# Reading a Small Helical Binder Against a Bacterial DNA-Binding Domain

The target is a bacterial methylated-DNA-[protein]-cysteine S-methyltransferase DNA binding domain-containing protein.

Target sequence: MTTGDHSPFTAQVLAVLRSIPRGRVLSYGDVAALSGSPRAARQVVRILSTMSTRYNLPWHRVIGKDGAIRLPRGGGYEEQEAELRSEGVEVAEGKVDLVRFRADMEEVQIRSQGIQNR

Starting binder: MDERALEIMEEIIEEYRRAGRDDAEEAVEEFRRRLRAMGVGDEEIRRLLIRLSHIFLRLFEEDI

Nothing here was measured in a laboratory: the structures are models, and each effect was called from how a structure prediction model judged the interface.

## Helix 2 against P72, R73 and G74

The starting design was the first incumbent, and the first candidate carried A24S + V28I, both on the binder's helix 2. It ranked worse, so the incumbent stayed. In the incumbent, A24 rested against target P72, while V28 touched P72 and G74. The candidate was not placed confidently, so its new contacts cannot be read. Serine adds a polar group and isoleucine adds bulk, and either may have suited this close contact poorly. The pair was tested together, so the loss cannot be assigned to one of them.

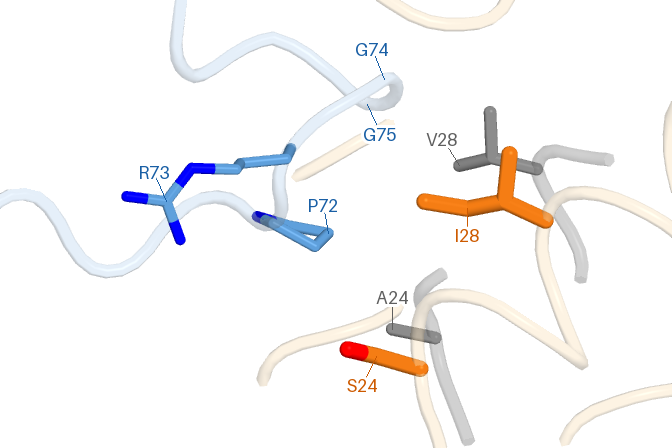
Close-up of A24S + V28I near target residues P72, R73, G74 and G75, with the old side chains in gray, the new ones orange and the target's residues blue. Only one of the repeated predictions is pictured each time, with dashes for its possible hydrogen bonds; the description keeps to bonds found in a majority of the models.

The next candidate, E25Y + R32Y, put two tyrosines on the same helix. The result was a large predicted loss, and the incumbent was kept. The side chain of E25 had hydrogen-bonded to the backbone of target R73 and lain against P72 and R73. The side chain of R32 had hydrogen-bonded to the backbone of G74. The model gave no dependable placement for either tyrosine. A likely reason is that two charged side chains with polar partners gave way to bulky aromatic ones, though the shares of the two substitutions remain unknown.

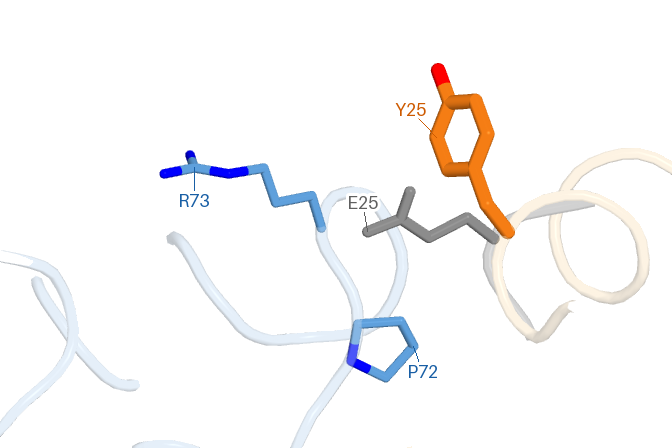
Close-up of E25Y beside target residues P72 and R73.

## Helix 3 beside R70, L71 and G75

L57Q changed a single residue on the binder's helix 3. Predicted affinity decreased, and the incumbent held its place. L57 had packed against target R70 and L71. Glutamine is similar in length but polar, so it probably gave up some of the apolar contact that leucine made with L71. That remains an inference, because the variant's own pose was uncertain.

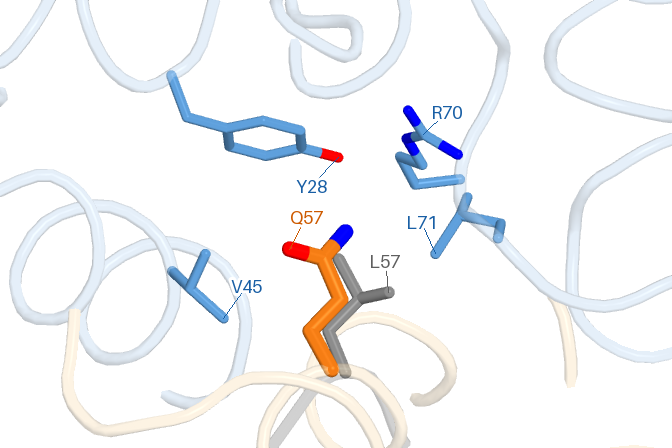
L57Q laid onto the earlier design's pose, with target residues Y28, V45, R70 and L71.

S53T + H54N altered two neighbors on helix 3. This candidate ranked worse than the incumbent, which was retained. S53 had touched target G75 and used its side chain to hydrogen-bond to that residue's backbone. T53 instead lay against L71, G75 and G76, without the hydrogen bond. H54 had packed on L48, S49, W59 and L71, whereas N54 kept only L48 and S49 and gained a hydrogen bond to Y28. Elsewhere, the binder's R51 lost its backbone hydrogen bond to T53, and R58 lost its contact with S49. The smaller, polar asparagine may have covered the apolar surface less well, but the substitutions were not separated.

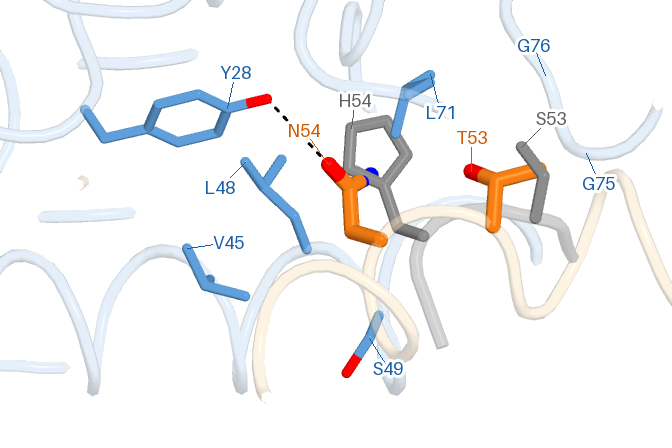
Close-up of S53T + H54N near target residues Y28, V45, L48, S49, L71, G75 and G76.

A24Y + L57F placed an aromatic ring at each of two positions already examined. The predicted loss was large, and the incumbent remained in place. A24 had been a small residue against target P72, and L57 an apolar one against R70 and L71. The added size may have been hard to fit at one or both sites. With no confident pose for the candidate, its contacts cannot show which.

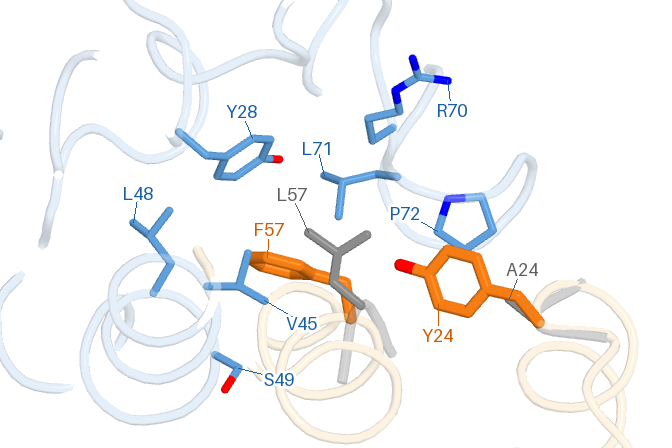
A24Y + L57F laid onto the earlier design's pose, with target residues Y28, V45, L48, S49, R70, L71 and P72.

## From the glycine-rich loop to the binder's C-terminal end

E25F tested helix 2's glutamate alone. It ranked worse, leaving the incumbent unchanged. Phenylalanine cannot reproduce the side-chain hydrogen bond that E25 made to the backbone of target R73, and it also removes a negative charge near that arginine. Those losses plausibly contributed, although the new side chain was not positioned with confidence.

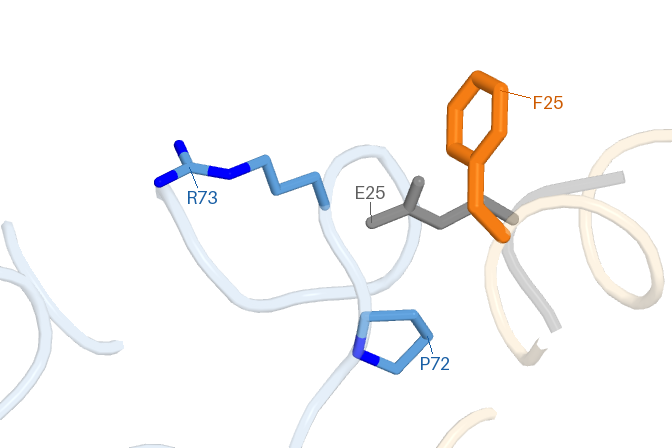
Close-up of E25F beside target residues P72 and R73.

S53E + R58Q changed two helix 3 positions. Predicted affinity decreased greatly, so the incumbent was carried forward. S53 was the small residue bonded to the backbone of target G75. R58 touched S49 and sat near target R46, a residue of the same charge. R58Q removed that like-charge pairing, yet the candidate still fell far behind. One possible reason is that the larger, charged glutamate did not suit the place of S53. The pair leaves this unproven, and the modelled contacts were not reliable enough to settle it.

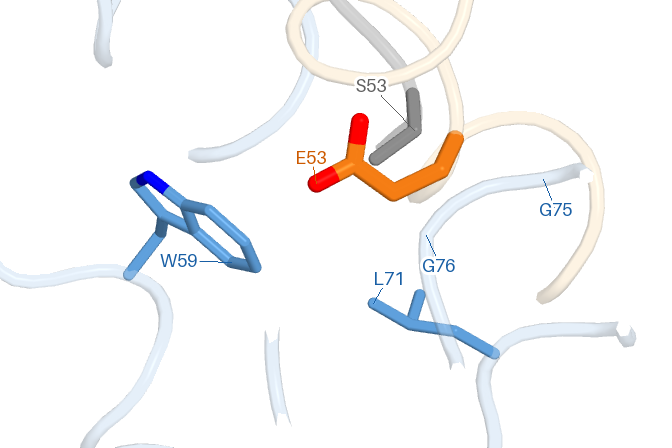
Close-up of S53E near target residues W59, L71, G75 and G76.

D63E lengthened an acidic side chain in the binder's C-terminal loop. The prediction was essentially level with the incumbent, which was kept. D63 had made a backbone hydrogen bond to target R70, and E63 retained only a slight contact there. Nearby, R51 gained contact with T53 and I55 with S49, while R58 lost S49. Because the negative charge was preserved, a small effect is reasonable, though the contacts do not prove that explanation.

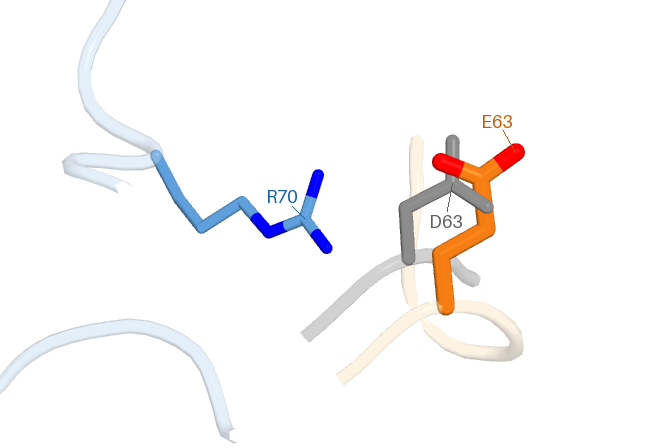
Close-up of D63E beside target residue R70.

D2N + E25I joined a helix 1 substitution to another apolar choice on helix 2. The candidate ranked worse, and the incumbent stayed. Neither D2 nor N2 made a steady contact with the target. I25 only grazed target P72 and R73, and the side-chain hydrogen bond of E25 was gone. S53 also lost its contact and hydrogen bond with G75, and D63 lost its backbone bond to R70. Replacing a charged side chain with an apolar one may have weakened the R73 contact, but D2N was not tested alone.

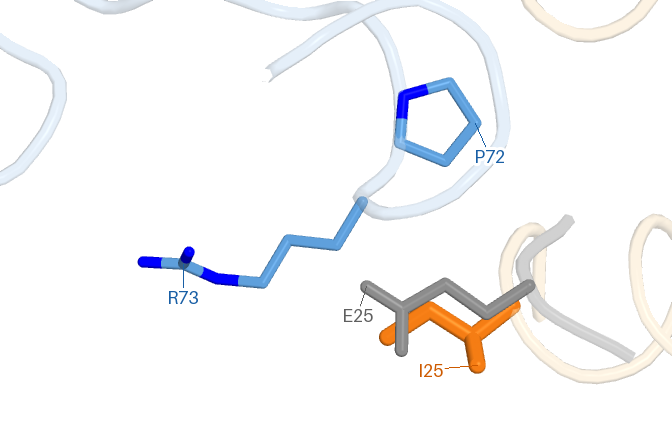
Close-up of E25I beside target residues P72 and R73.

## Helix 3 near S49 and the loop near R42

I55M exchanged one apolar side chain for another on helix 3. It brought a large predicted gain and became the new incumbent. Both I55 and M55 made only a slight contact with target S49. Around them, R51 exchanged its backbone hydrogen bond to T53 for one to S49, S53 reached P72, and H54 reached V45. In return, E25 lost its hydrogen bond to R73's backbone, and I50 lost contact with E79. The substitution was tested alone, so the gain belongs to it, but these mixed changes do not explain its size.

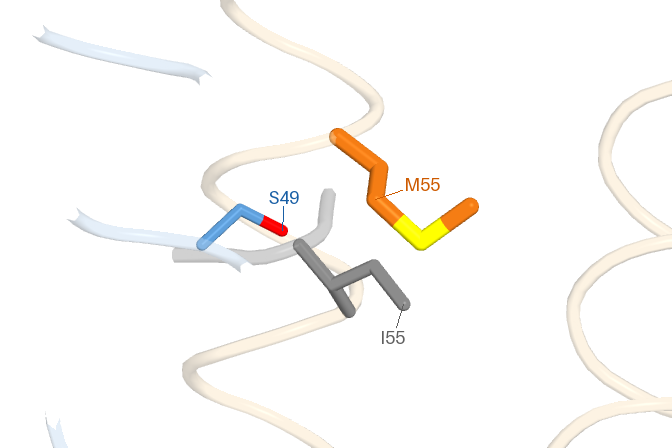
Close-up of I55M beside target residue S49.

M55Y + E61D was built on that improved design. Predicted affinity decreased, and the incumbent with M55 was retained. Y55 touched S49 no more than M55 had. D61 preserved both the backbone hydrogen bond to target R42 and the salt bridge with R70. However, E62 lost its backbone bond to R42, while D63 lost its salt bridge with K65 and its backbone bond to R70. Those losses in the loop may have mattered, but they cannot be traced to either substitution.

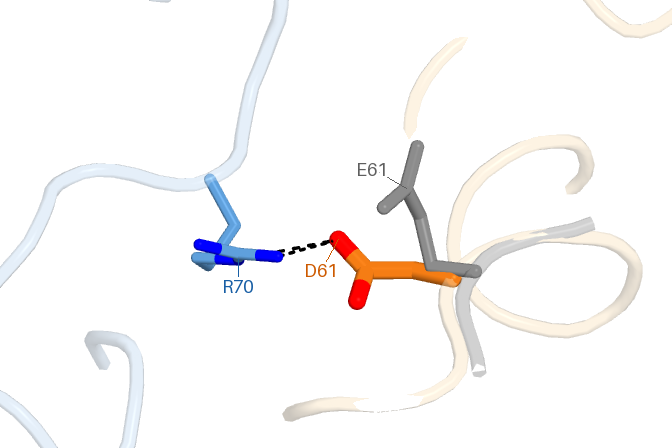
Close-up of E61D beside target residue R70.

E62P changed one residue in the C-terminal loop. This was a large predicted loss, and the incumbent did not change. Both E62 and P62 made a backbone hydrogen bond to target R42. Elsewhere V28 gained P72, I50 gained E79 and R51 gained T53, whereas E25 lost P72, R51 lost its backbone bond to S49 and H54 lost V45. This exchange of contacts does not explain so large a drop.

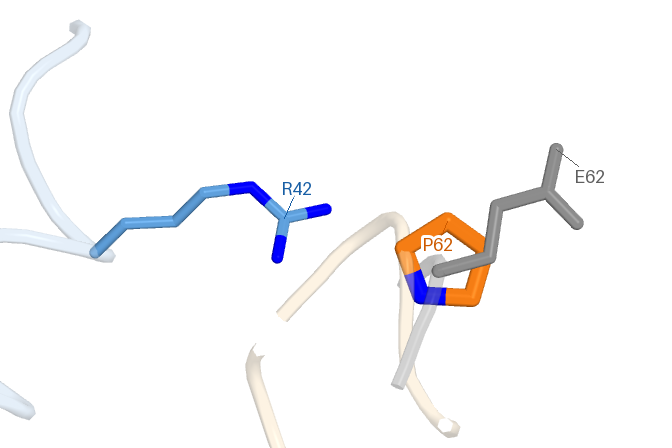
Close-up of E62P beside target residue R42.

H54L + E61A altered helix 3 and the loop together. The candidate ranked better and became the new incumbent, now carrying I55M, H54L and E61A. L54 kept the contacts of H54 with target V45, L48, S49 and L71, losing only W59. A61 kept the backbone hydrogen bond to R42 but gave up the salt bridge with R70. L57 gained a backbone bond to R42, and R51 lost its bond to S49. Apolar leucine probably suits V45, L48 and L71 better than the more polar histidine, although E61A may also have helped.

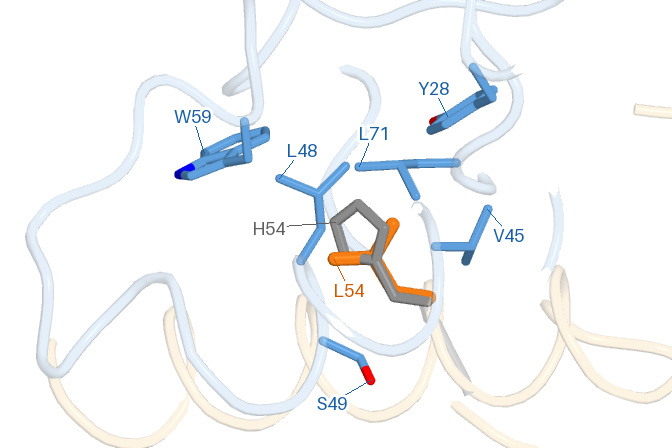
Close-up of H54L near target residues Y28, V45, L48, S49, W59 and L71.

## The middle of helix 3 and its neighbors on helix 2

L49F + S53V enlarged one side chain and removed a hydroxyl from another. Predicted affinity fell sharply, and the incumbent was kept. L49 had only brushed target G74 and G75. S53 had packed on P72 and hydrogen-bonded through its side chain to the backbone of G75. Valine cannot make that side-chain bond, a plausible part of the loss. Neither new side chain was placed confidently, and L49F may have contributed too.

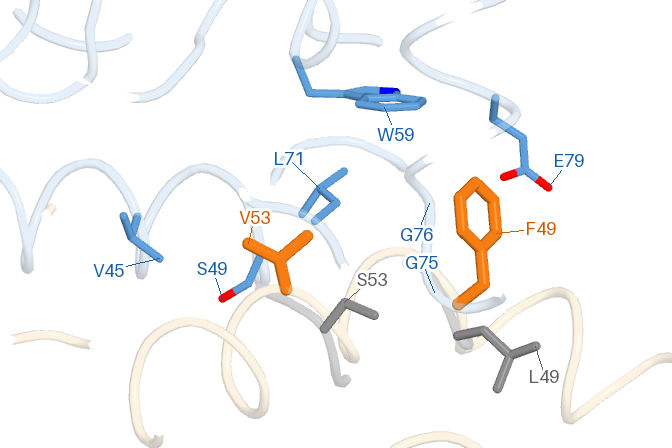
Close-up of L49F + S53V near target residues V45, S49, W59, L71, G75, G76 and E79.

L54M + L57R changed two leucines on helix 3. The candidate ranked far worse, so both leucines remained in the incumbent. M54 regained target W59 and kept L48, S49 and L71, but lost V45. R57 still touched Y28 and R70, but lost V45 and its backbone bond to R42, and now brought a positive charge close to positively charged R70. That repulsion is a likely contributor, though L54M was not isolated.

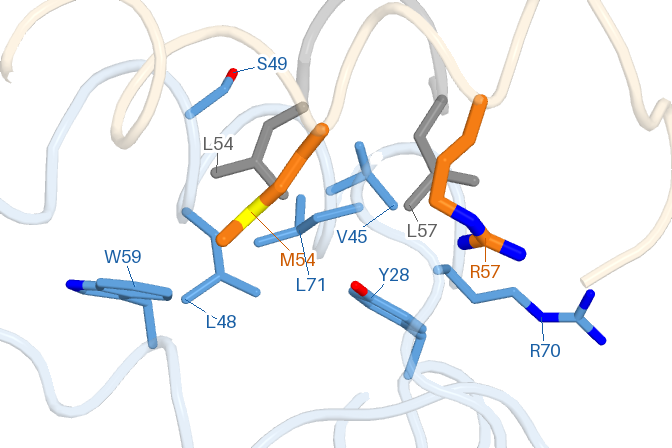
Close-up of L54M + L57R near target residues Y28, V45, L48, S49, W59, R70 and L71.

R32M + R51Y replaced arginines on helices 2 and 3. It produced a large predicted loss, and the incumbent survived. M32 had no steady target contact, whereas R32's side chain had hydrogen-bonded to the backbone of G74. Y51 gained contacts with S49, S52 and T53, including a hydrogen bond to T53. I50 lost G76. The missing polar contact at position 32 may have outweighed the additions at position 51, but the paired test cannot confirm it.

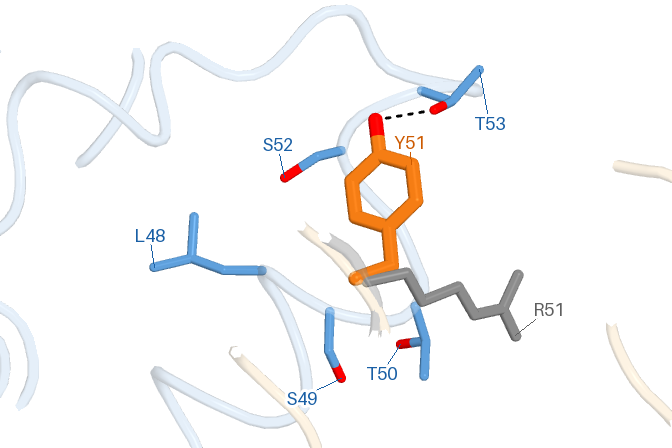
Close-up of R51Y near target residues L48, S49, T50, S52 and T53.

V28A + R58A reduced two side chains to alanine. This gave a predicted gain, and the candidate became the incumbent. A28 only lightly touched target G74 and G75, where V28 had packed. A58 kept the backbone hydrogen bond to R42 and the contacts with V45 and R46, while removing the positive charge that had sat near target R46. R51 regained its backbone bond to S49. Against this, the binder's own R46 lost its salt bridge with E79, I50 lost G76, and L57 lost its backbone bond to R42. Relief of charge repulsion is a reasonable partial explanation, but V28A may share the credit.

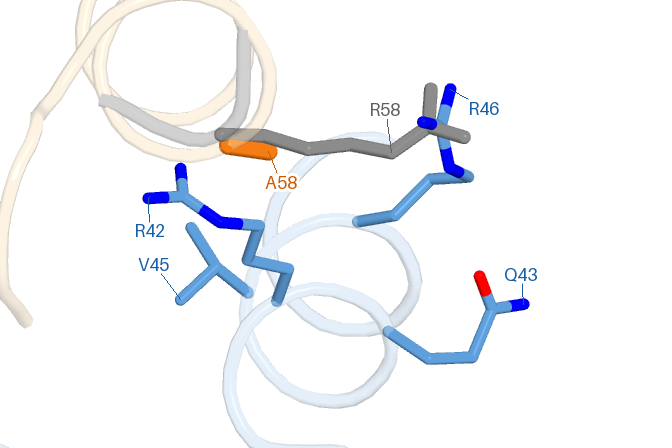
Close-up of R58A near target residues R42, Q43, V45 and R46.

A28Y then tested a large aromatic side chain at the helix 2 alanine. It ranked worse, and the incumbent with A28 was kept. The binder's Y28 packed on target P72 and G75, and I50 regained G76. R51 gained contact with T50 and exchanged its backbone bond to S49 for a side-chain bond to S49's backbone. But A24 lost P72, and E62 lost its backbone bond to R42. The bulk of tyrosine may have disturbed the neighboring contacts more than its own contacts repaid.

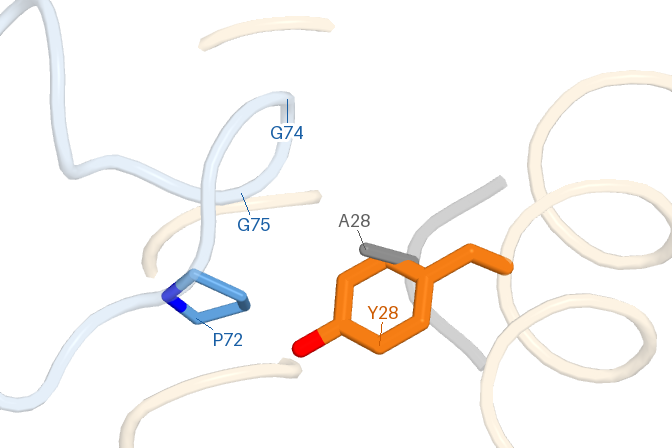
Close-up of A28Y near target residues P72, G74 and G75.

The best design overall therefore carried V28A, H54L, I55M, R58A and E61A, and was predicted to be far better than the starting design.

Best design: MDERALEIMEEIIEEYRRAGRDDAEEAAEEFRRRLRAMGVGDEEIRRLLIRLSLMFLALFAEDI

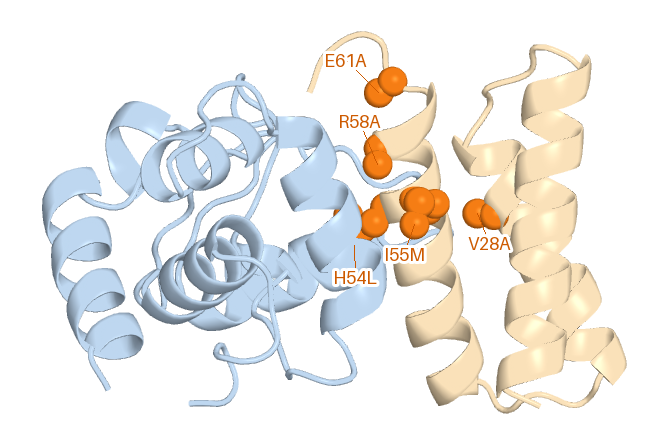
The whole final complex, with the target pale blue, the binder pale orange and the side chains that differ from the start shown as orange spheres.

## What this target wants from a binder

The predictions favor a compact helix 3 at the center of the interface. Position 54 should be apolar, with leucine the best choice tried, to cover target V45, L48 and L71. Position 57 should also stay leucine, beside Y28, V45 and R70: glutamine alone lowered the prediction, and candidates with phenylalanine or arginine did much worse, though each had a partner. Methionine is favored at 55, where its benefit was isolated but not explained by contacts.

Position 53 favors serine, small and able to hydrogen-bond to the backbone of G75. Threonine, glutamate and valine all appeared in losing pairs, so that preference is consistent but not isolated. At 58, alanine avoids placing a positive charge near target R46. Its gain came alongside V28A, and R58Q did not rescue its own pair.

On helix 2, small residues are favored at 24 and 28, near P72 and the glycines. Tyrosine at 28 was worse on its own, while the evidence at 24 comes only from pairs. Glutamate is the safer choice at 25, since none of the aromatic or apolar replacements helped. Arginine at 32 is a more tentative preference, because both replacements were tested with partners.

In the C-terminal loop, the predictions favor backbone hydrogen bonds to R42 and an acidic residue at 63 near K65 and R70. Proline at 62 is best avoided. Alanine at 61 is acceptable in the best design, even without the former salt bridge to R70. Overall, the advice is to match the apolar patch with leucine, keep side chains small near the glycines, and avoid adding positive charge beside the target's arginines.